Target, an integrase from Pseudomonas: MYTLSPLPAQEAIASLKGLFKGKGQLLTLAETCIGQRDELMLHDMPRLLERAHVSPLHLLPVQLSRHGSQAGTCFLRWRRVDRSAMGTATWQAQLLAGHTPDALVPTLHRLEQQRLLFNAKISLLHAIAQLAQSTASKLDVAERTYQKRLSAIVSEAQ

Starting design, a 69-residue minibinder: DFFGLESDEEVELFVVLMFEFLLENGFTIDEAAEIIYEFLTEKFSEEKAAEYTKKGKEKFEKKIKEEQQ

This is the structural model for those sequences.
């Protein structure tokens, strides 16, 4: 893959507010977003890691690496091979370093662009899924509270 | 990191993308701002979440205005 669509087709997008009006549709949206996130982590992430490790990139003192989180979500992060530092500042220092071969500068820039896009897609899909799941839970609470009040009203009318 | 976001600019970009998604799906800008704020409070302080939401909203509105010219 190649290019991933981050969201459903235009027709599906036009109906997504309807999905935010019902618990079942929200859970379907969450499952879809989680599935797309998992596909990116399973297929796109290893390909990016491979591209970042090809010769002569693998000789640089920095590497692109997988960074996991508690929610089972993985992101791409730069780190020094000696583990002394990580993050975007590590990439910036390498790009600006005089010892970095001129021929590798465009490739390092392209890899950073790909890292940023990948992480943004992962973050967006995770956020939408989490929102949909949370909203479905809140709808359940609201419905149960409403039914409790209705039961109380019936009892008082007696 | 939960989102892999390492700077204010990256969080603000995330917020712009969330506004785009939510508006494309029929939410008003005010509804979207509330949703985004609540989401950000799961990771950031209320003060920081409000700041990111405000700045991202401003960037989103500027982007939309420029696209209409």
């Amino acid at each position: 893959m190649y290019t991933l669509s981050p969201l459903p087709a235009q027709e599906a997008i036009a109906s997504l507010k309807g999905l935010f009006k019902g618990k079942g549709q929200l859970l379907t949206l969450a499952e879809t977003c989680i599935g797309q996130r998992d596909e990116l982590m399973l297929h796109d992430m290893p390909r990016l890691l491979e591209r970042a490790h090809v010769s002569p990139l693998h000789l640089l003192p920095v590497q692109l690496s997988r960074h996991g989180s508690q929610a089972g979500t993985c992101f791409l992060r730069w780190r020094r091979v000696d583990r002394s530092a990580m993050g975007t500042a590590t990439w910036q220092a390498q790009l600006l370093a005089g010892h970095t071969p001129d021929a590798l500068v465009p490739t390092l820039h392209r890899l950073e662009q790909q890292r940023l896009l990948f992480n943004a897609k992962i973050s967006l899909l995770h956020a939408i899924a989490q929102l949909a799941q949370s909203t479905a839970s809140k709808l359940d609470v609201a419905e149960r509270t409403y039914q409790k009040r209705l039961s109380a009203i019936v009892s008082e009318a007696q | 990191d939960f989102f892999g976001l390492e700077s204010d600019e990256e969080v603000e970009l995330f917020v712009v993308l969330m506004f785009e998604f939510l508006l494309e799906n029929g939410f008003t800008i005010d509804e979207a701002a509330e949703i985004i704020y609540e989401f950000l409070t799961e990771k950031f302080s209320e003060e920081k979440a409000a700041e990111y939401t405000k700045k991202g909203k401003e960037k989103f509105e500027k982007k939309i205005k420029e696209e209409q010219q």

The site was a largely helical face of the target. At one end, binder Asp1, Glu6 and Glu10 formed salt bridges with target Arg77 or Arg115. Further along, the binder's first two helices covered a hydrophobic strip comprising target Leu124, Ala127, Ile128 and Leu131. All structures and effects on binding described here were computed, not measured. Each variant carried mutations in the binder and was compared with the template, the best design up to that point.

## Variant 1

The mutations were p.Phe3Tyr, p.Phe14Met and p.Phe21Leu. Phe3, in the N-terminal loop, had packed against target Ser123 and hydrogen-bonded to it through the backbone. In helix 1, Phe14 had touched target Ser123 and Ala127, and Phe21 target Ile128. Predicted binding was weaker, and the template was kept. No reliable placement emerged. Removing both helix 1 rings may have left the hydrophobic strip poorly covered, although no mutation was tested alone.

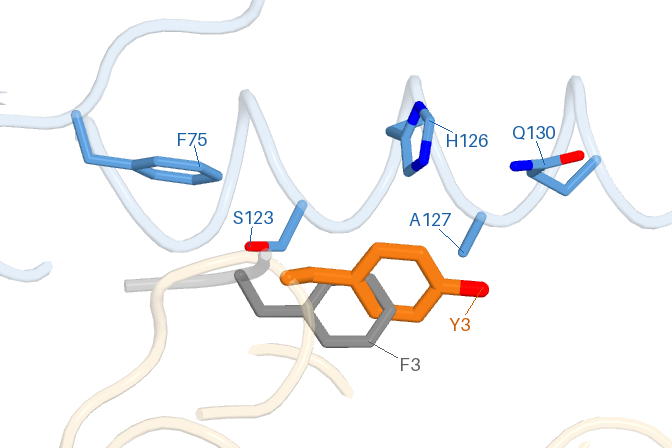
The p.Phe3Tyr mutation near target Ser123, His126 and Ala127, with the old side chain gray, the new one orange and target residues blue. Only one of the repeated predictions is pictured each time, with dashes for its possible hydrogen bonds; the description keeps to bonds found in a majority of the models.

## Variant 2

The single mutation p.Phe27Leu altered the loop after helix 1, where the ring had rested on target Phe20. Predicted binding was essentially unchanged, so Phe27 stayed. Leu27 found no lasting partner, while binder Leu5 gained contact with target Ser123. The aromatic pairing was apparently dispensable, or its loss was offset.

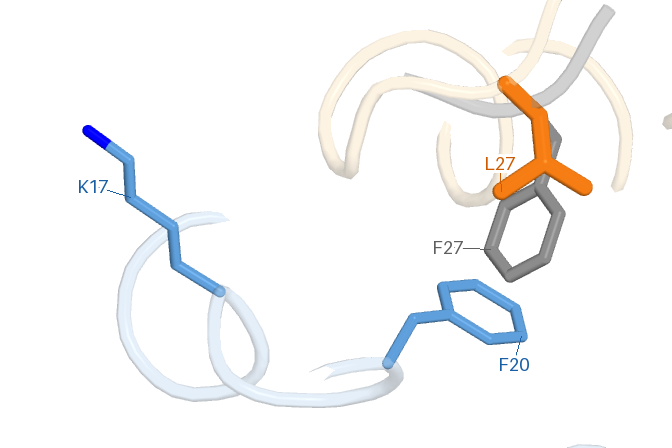
The p.Phe27Leu mutation with target Lys17 and Phe20.

## Variant 3

This variant combined p.Phe2Met, p.Phe3Pro and p.Thr28Ser, all in loops. Phe2 had lain against target His126 and Phe3 against target Ser123, whereas Thr28 had no consistent contact. A large predicted gain made this the new template.

The binder shifted. Met2 only grazed target Ser123, Pro3 met target Ser69, and Ser28 remained unengaged. Binder Leu5 now packed on target Ser123, and binder Leu13 and Leu17 on target Ala120, while binder Phe39 lost target Gln130. Removing the bulky N-terminal rings may have let helix 1 settle closer, but the individual contributions were not separated.

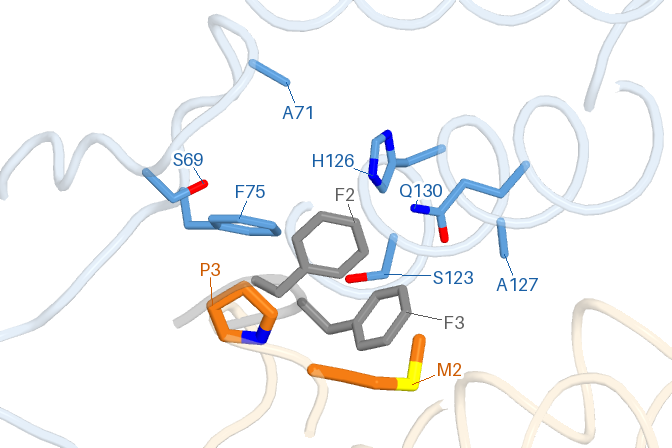
The p.Phe3Pro and p.Phe2Met mutations near target Ser69, Ser123 and His126.

## Variant 4

In helix 2, p.Phe39Tyr added a hydroxyl to a ring that had packed on target Ala127. Predicted binding was stronger, and the mutation was carried forward. Tyr39 preserved that packing and formed a hydrogen bond with target Gln130. Tyrosine probably suited this border of the hydrophobic strip because it could both cover a small nonpolar residue and reach a polar neighbour.

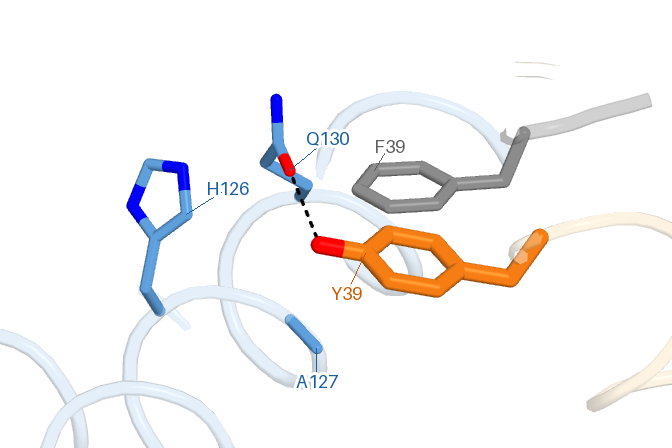
The p.Phe39Tyr mutation beside target His126, Ala127 and Gln130.

## Variant 5

The N-terminal loop received p.Pro3Ser, p.Leu5Ala and p.Glu6Tyr. Pro3 had lightly touched target Ser69, Phe75 and Ser123, and Leu5 had packed on target Asn119 and Ser123. Glu6 had paired with target Arg77 and hydrogen-bonded to target Thr88, including its backbone. The result was a large predicted loss, and the template stood. The complex could not be modelled with confidence. Tyrosine lacks the charge for a salt bridge and alanine has little reach, so the loop may have lost both polar and nonpolar anchoring.

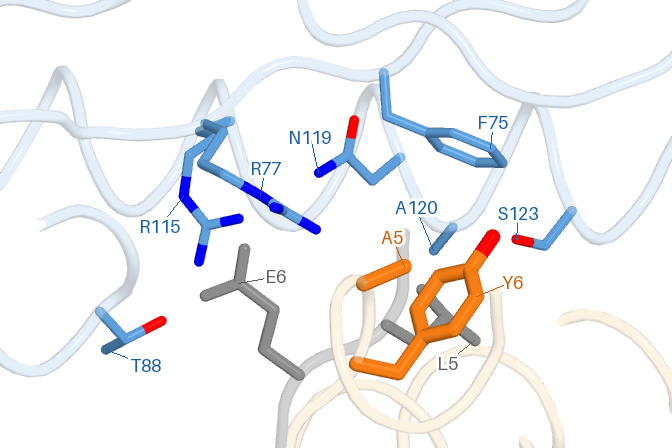
The p.Glu6Tyr and p.Leu5Ala mutations, laid onto the template's pose, near target Arg77, Thr88, Asn119 and Ser123.

## Variant 6

Here p.Glu6Arg and p.Glu10Lys accompanied p.Phe21His. Glu6 had engaged target Arg77 and Thr88, Glu10 had paired with target Arg115 and touched Leu116, and Phe21 had covered target Ile128. Predicted binding was far weaker, and none was retained. The binder had no dependable position. The reversed charges would be expected to repel the target arginines, and histidine is a more polar partner for isoleucine than phenylalanine is.

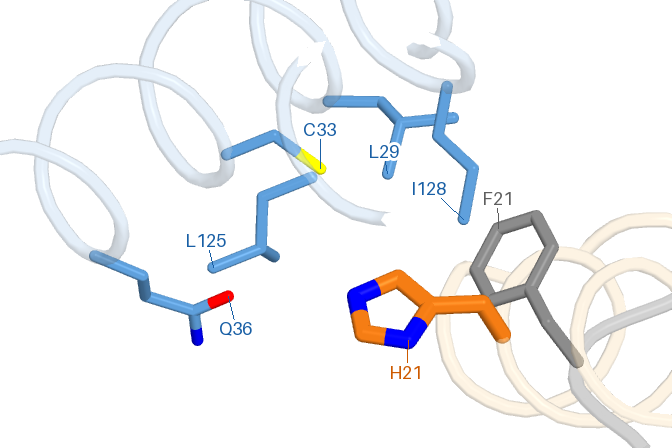
The p.Phe21His mutation near target Leu29, Leu125 and Ile128.

## Variant 7

The mutation p.Glu6Tyr was paired with p.Tyr39Val. Glu6 had contacted target Arg77 and Thr88, while Tyr39 had contacted target Ala127 and Gln130. The pair produced a large predicted loss and was dropped. No convincing arrangement was found. Polar contacts were probably sacrificed in separate parts of the interface, since tyrosine cannot replace a carboxylate and the valine side chain cannot hydrogen-bond.

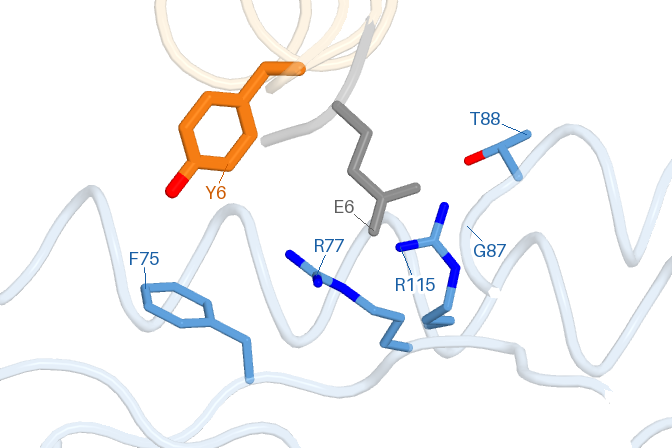
The p.Glu6Tyr mutation, laid onto the template's pose, near target Arg77, Thr88 and Arg115.

## Variant 8

The mutations were p.Gly4Ala, p.Glu6Lys and p.Asn25Leu. Gly4 had made a backbone hydrogen bond to target Asn119, Glu6 had engaged target Arg77 and Thr88, and Asn25 in helix 1 had no regular partner. Predicted binding was much weaker, leaving the template in place. The binding mode was unresolved. Lysine facing arginine was a plausible cause, although alanine may also have restricted a loop conformation available to glycine.

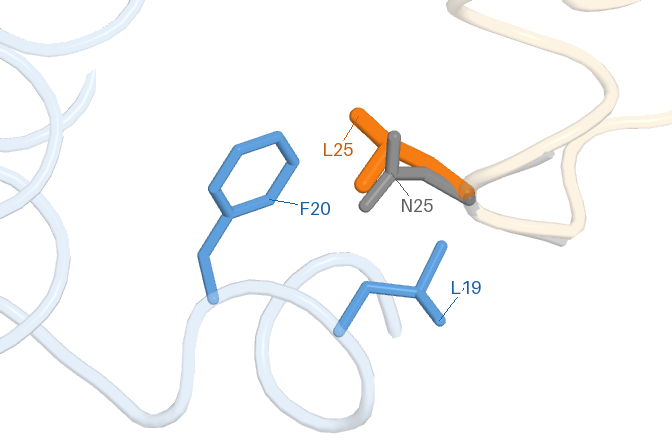
The p.Asn25Leu mutation, laid onto the template's pose, near target Leu19 and Phe20.

## Variant 9

This variant carried p.Asn25Arg in helix 1 and p.Ile64Val in helix 3. Neither original residue had touched the target consistently. A predicted gain followed, and both mutations entered the template. Neither Arg25 nor Val64 made a persistent contact, so the interface did not explain the result.

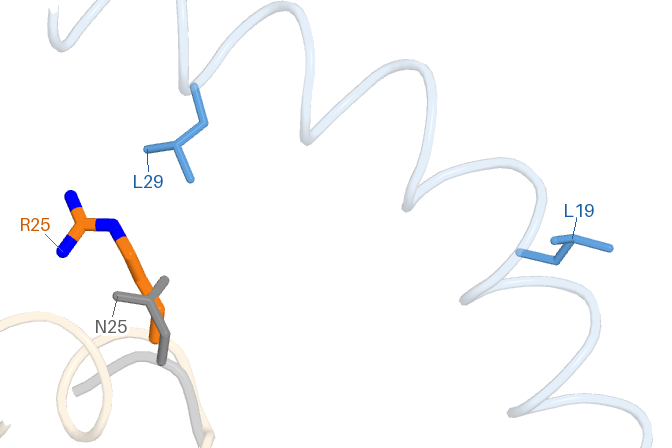
The p.Asn25Arg mutation near target Leu19 and Leu29.

## Variant 10

Helix 2 received p.Ile35Trp and p.Tyr39Val. Ile35 had just brushed target Leu131. In the current template, Tyr39 packed on target Ala127 and Leu131, without its earlier hydrogen bond. Predicted binding was far weaker, and both mutations were discarded.

Trp35 reached target Phe20 and Leu131, while Val39 kept only Ala127. The binder moved, gaining contacts from Pro3 to target Phe75 and from Leu13 to target Leu117. However, binder Gly4 and Leu5 lost target Asn119, and binder Glu6 lost the backbone of target Thr88. Redistributing bulk along helix 2 may have pulled the distant loop out of register.

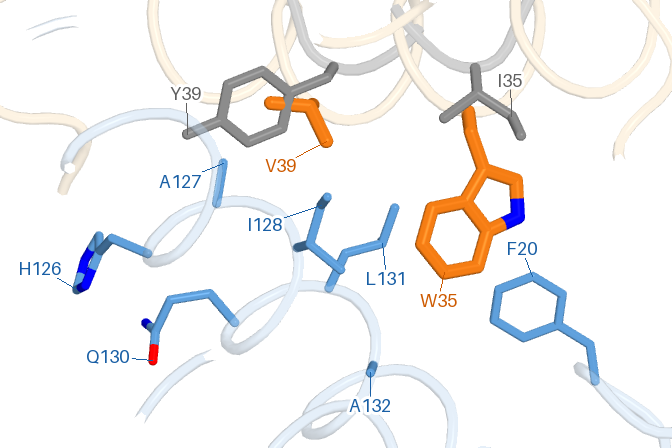
The p.Tyr39Val and p.Ile35Trp mutations near target Phe20, Ala127 and Leu131.

## Variant 11

Here p.Pro3Ala was combined with p.Leu17Ile. Pro3 had skimmed target Ser69, Phe75 and Ser123, and Leu17 had packed on target Ala120 and Lys121. The predicted loss was large, so the template was retained.

Ala3 lightly touched target Ser69, Phe75 and Arg77, and Ile17 packed on target Leu124 in place of leucine's partners. Binder Asp1 gained target Ser69, Ala71 and Thr73, but binder Glu6 lost a salt bridge that it made with target Arg115 in the template. Isoleucine branches closer to the backbone and may have fitted poorly, or the loop may have needed proline's rigidity.

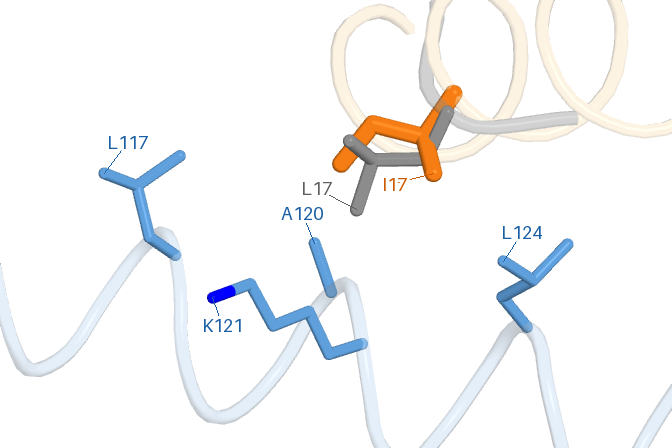
The p.Leu17Ile mutation among target Ala120, Lys121 and Leu124.

## Variant 12

The mutations were p.Glu6Trp and p.Leu17Val. Glu6 had engaged target Arg77, Arg115 and Thr88, and Leu17 had lain over target Ala120 and Lys121. This combination gave much weaker predicted binding and was set aside. No trustworthy complex was obtained. Tryptophan would put a bulky neutral ring in a positively charged site, while the shorter valine might not reach leucine's partners.

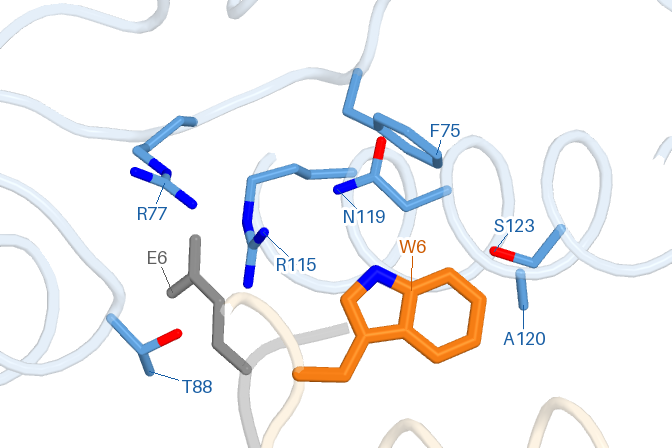
The p.Glu6Trp mutation, laid onto the template's pose, near target Arg77, Thr88 and Arg115.

## Variant 13

This variant combined p.Met18Gly, p.Tyr37Phe and p.Tyr39Ile. Met18 had packed on target Leu124 and Ile128, and Tyr39 on target Ala127 and Leu131, while Tyr37 had no stable contact. There was a predicted loss, and the template did not change.

Gly18 scarcely reached target Leu124, Phe37 stayed unengaged, and Ile39 added target Ile128 to tyrosine's partners. The binder shifted, bringing its Pro3, Phe21 and Leu22 against target Phe75, Leu125 and Ile128, respectively. Binder Gly4 and Leu5 lost target Asn119, and binder Glu6 lost target Arg77. The helices may have moved to fill the space left by methionine, at the loop's expense.

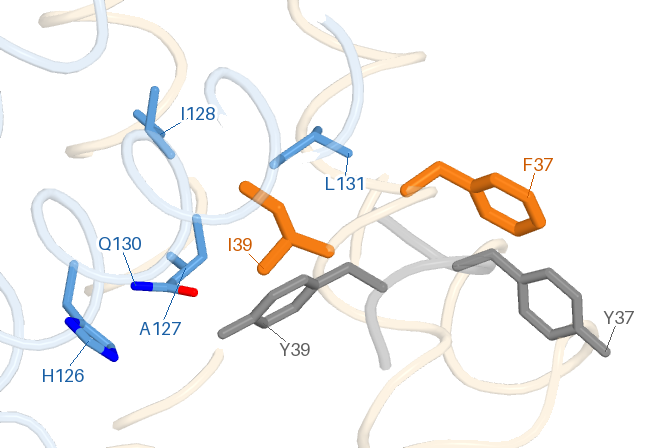
The p.Tyr39Ile and p.Tyr37Phe mutations, with target Ala127, Ile128 and Leu131.

## Variant 14

The mutations were p.Leu5Arg, p.Phe14Gln and p.Met18Leu. Leu5 had touched target Asn119 and Ser123, Phe14 had covered target Ser123, Leu124 and Ala127, and Met18 had met target Leu124 and Ile128. A large predicted loss ruled the variant out. Its placement remained uncertain. Polar glutamine probably suited the hydrophobic strip poorly, and arginine added positive charge near the target's arginines. The effect of the conservative Leu18 could not be distinguished.

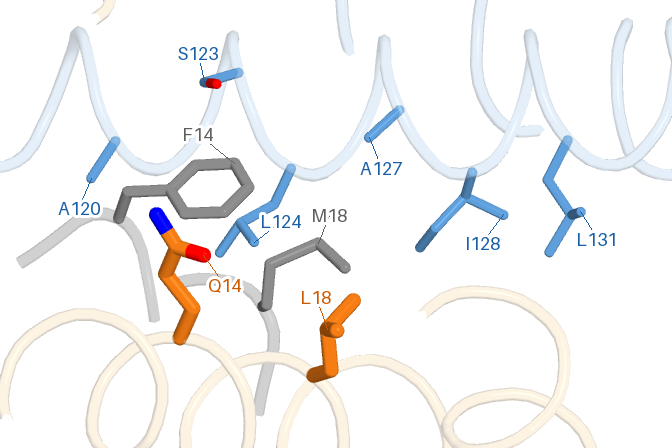
The p.Met18Leu and p.Phe14Gln mutations facing target Ser123, Leu124, Ala127 and Ile128.

## Variant 15

Here p.Met18Ser accompanied p.Tyr39Ile, replacing the side chains that had covered target Leu124 and Ile128, and target Ala127 and Leu131, respectively. Predicted binding was weaker, and neither mutation was adopted.

Ser18 made only slight contact with target Leu124, and Ile39 packed on target Ala127, Ile128 and Leu131. The shift and added packing resembled those of variant 13. The loop again lost target Asn119, although binder Glu6 this time lost target Arg115. A small residue at position 18 probably left a gap, but both variants shared Ile39, which could also have been responsible.

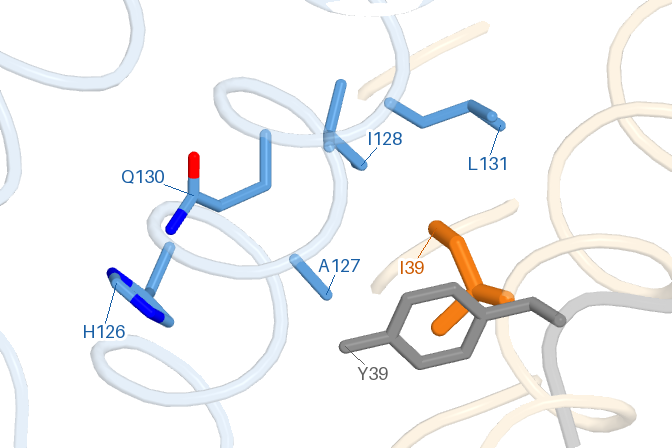
The p.Tyr39Ile mutation beside target Ala127, Ile128 and Leu131.

## Variant 16

This variant carried p.Gly4Gln, p.Leu13Val and p.Ile35Leu. The Gly4 backbone had hydrogen-bonded to target Asn119, Leu13 had packed on target Leu116 and Ala120, and Ile35 had grazed target Leu131. The outcome was a large predicted loss, and the template was kept. No well-defined complex resulted. As in variant 8, replacing glycine may have strained the loop, and valine may have been too short to preserve the helix 1 packing.

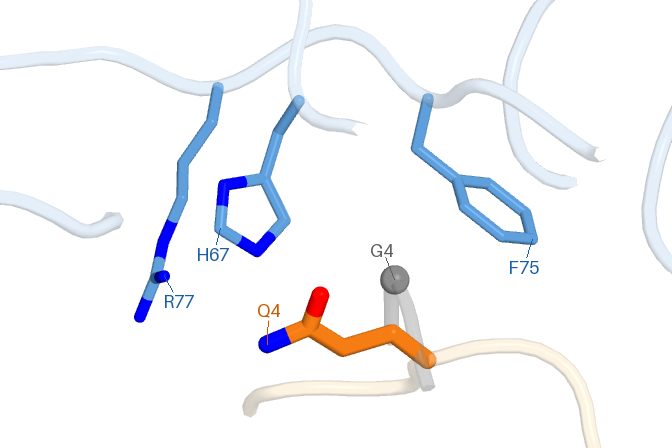
The p.Gly4Gln mutation near target His67, Phe75 and Arg77.

## Final design

The best design was variant 9: DMPGLESDEEVELFVVLMFEFLLERGFSIDEAAEIIYEYLTEKFSEEKAAEYTKKGKEKFEKKVKEEQQ

It carried p.Phe2Met, p.Phe3Pro, p.Asn25Arg, p.Thr28Ser, p.Phe39Tyr and p.Ile64Val. Its predicted binding was far stronger than that of the starting design, and its interface was modelled with confidence.

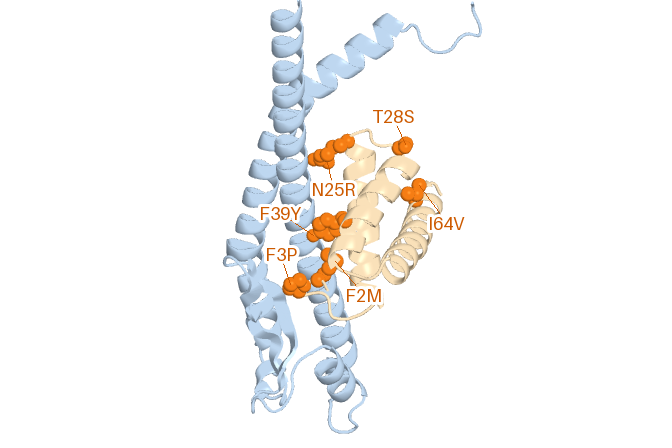
The final complex, with the target pale blue, the binder pale orange and side chains that differ from the start as orange spheres.

The predictions favored an acidic anchor beside a continuous hydrophobic face. Binder Glu6 engaged target Arg77, Arg115 and Thr88, supported by binder Glu10 at target Arg115. Every variant that replaced Glu6 with an aromatic or basic residue showed a large predicted loss, although each carried other mutations. In the same loop, the preferred designs held Gly4 and Leu5 against target Asn119 and lacked aromatic rings at positions 2 and 3.

Along helix 1, the predictions favored leucines at positions 13 and 17 over target Ala120, and the large nonpolar Phe14, Met18 and Phe21 around target Leu124. Tyrosine at position 39, over target Ala127 and Leu131, was the only gain traced to a single mutation. The combined variants argued against positive charge facing the arginines, small, polar or beta-branched replacements on the contact face of helix 1, and new packing that displaced the N-terminal loop.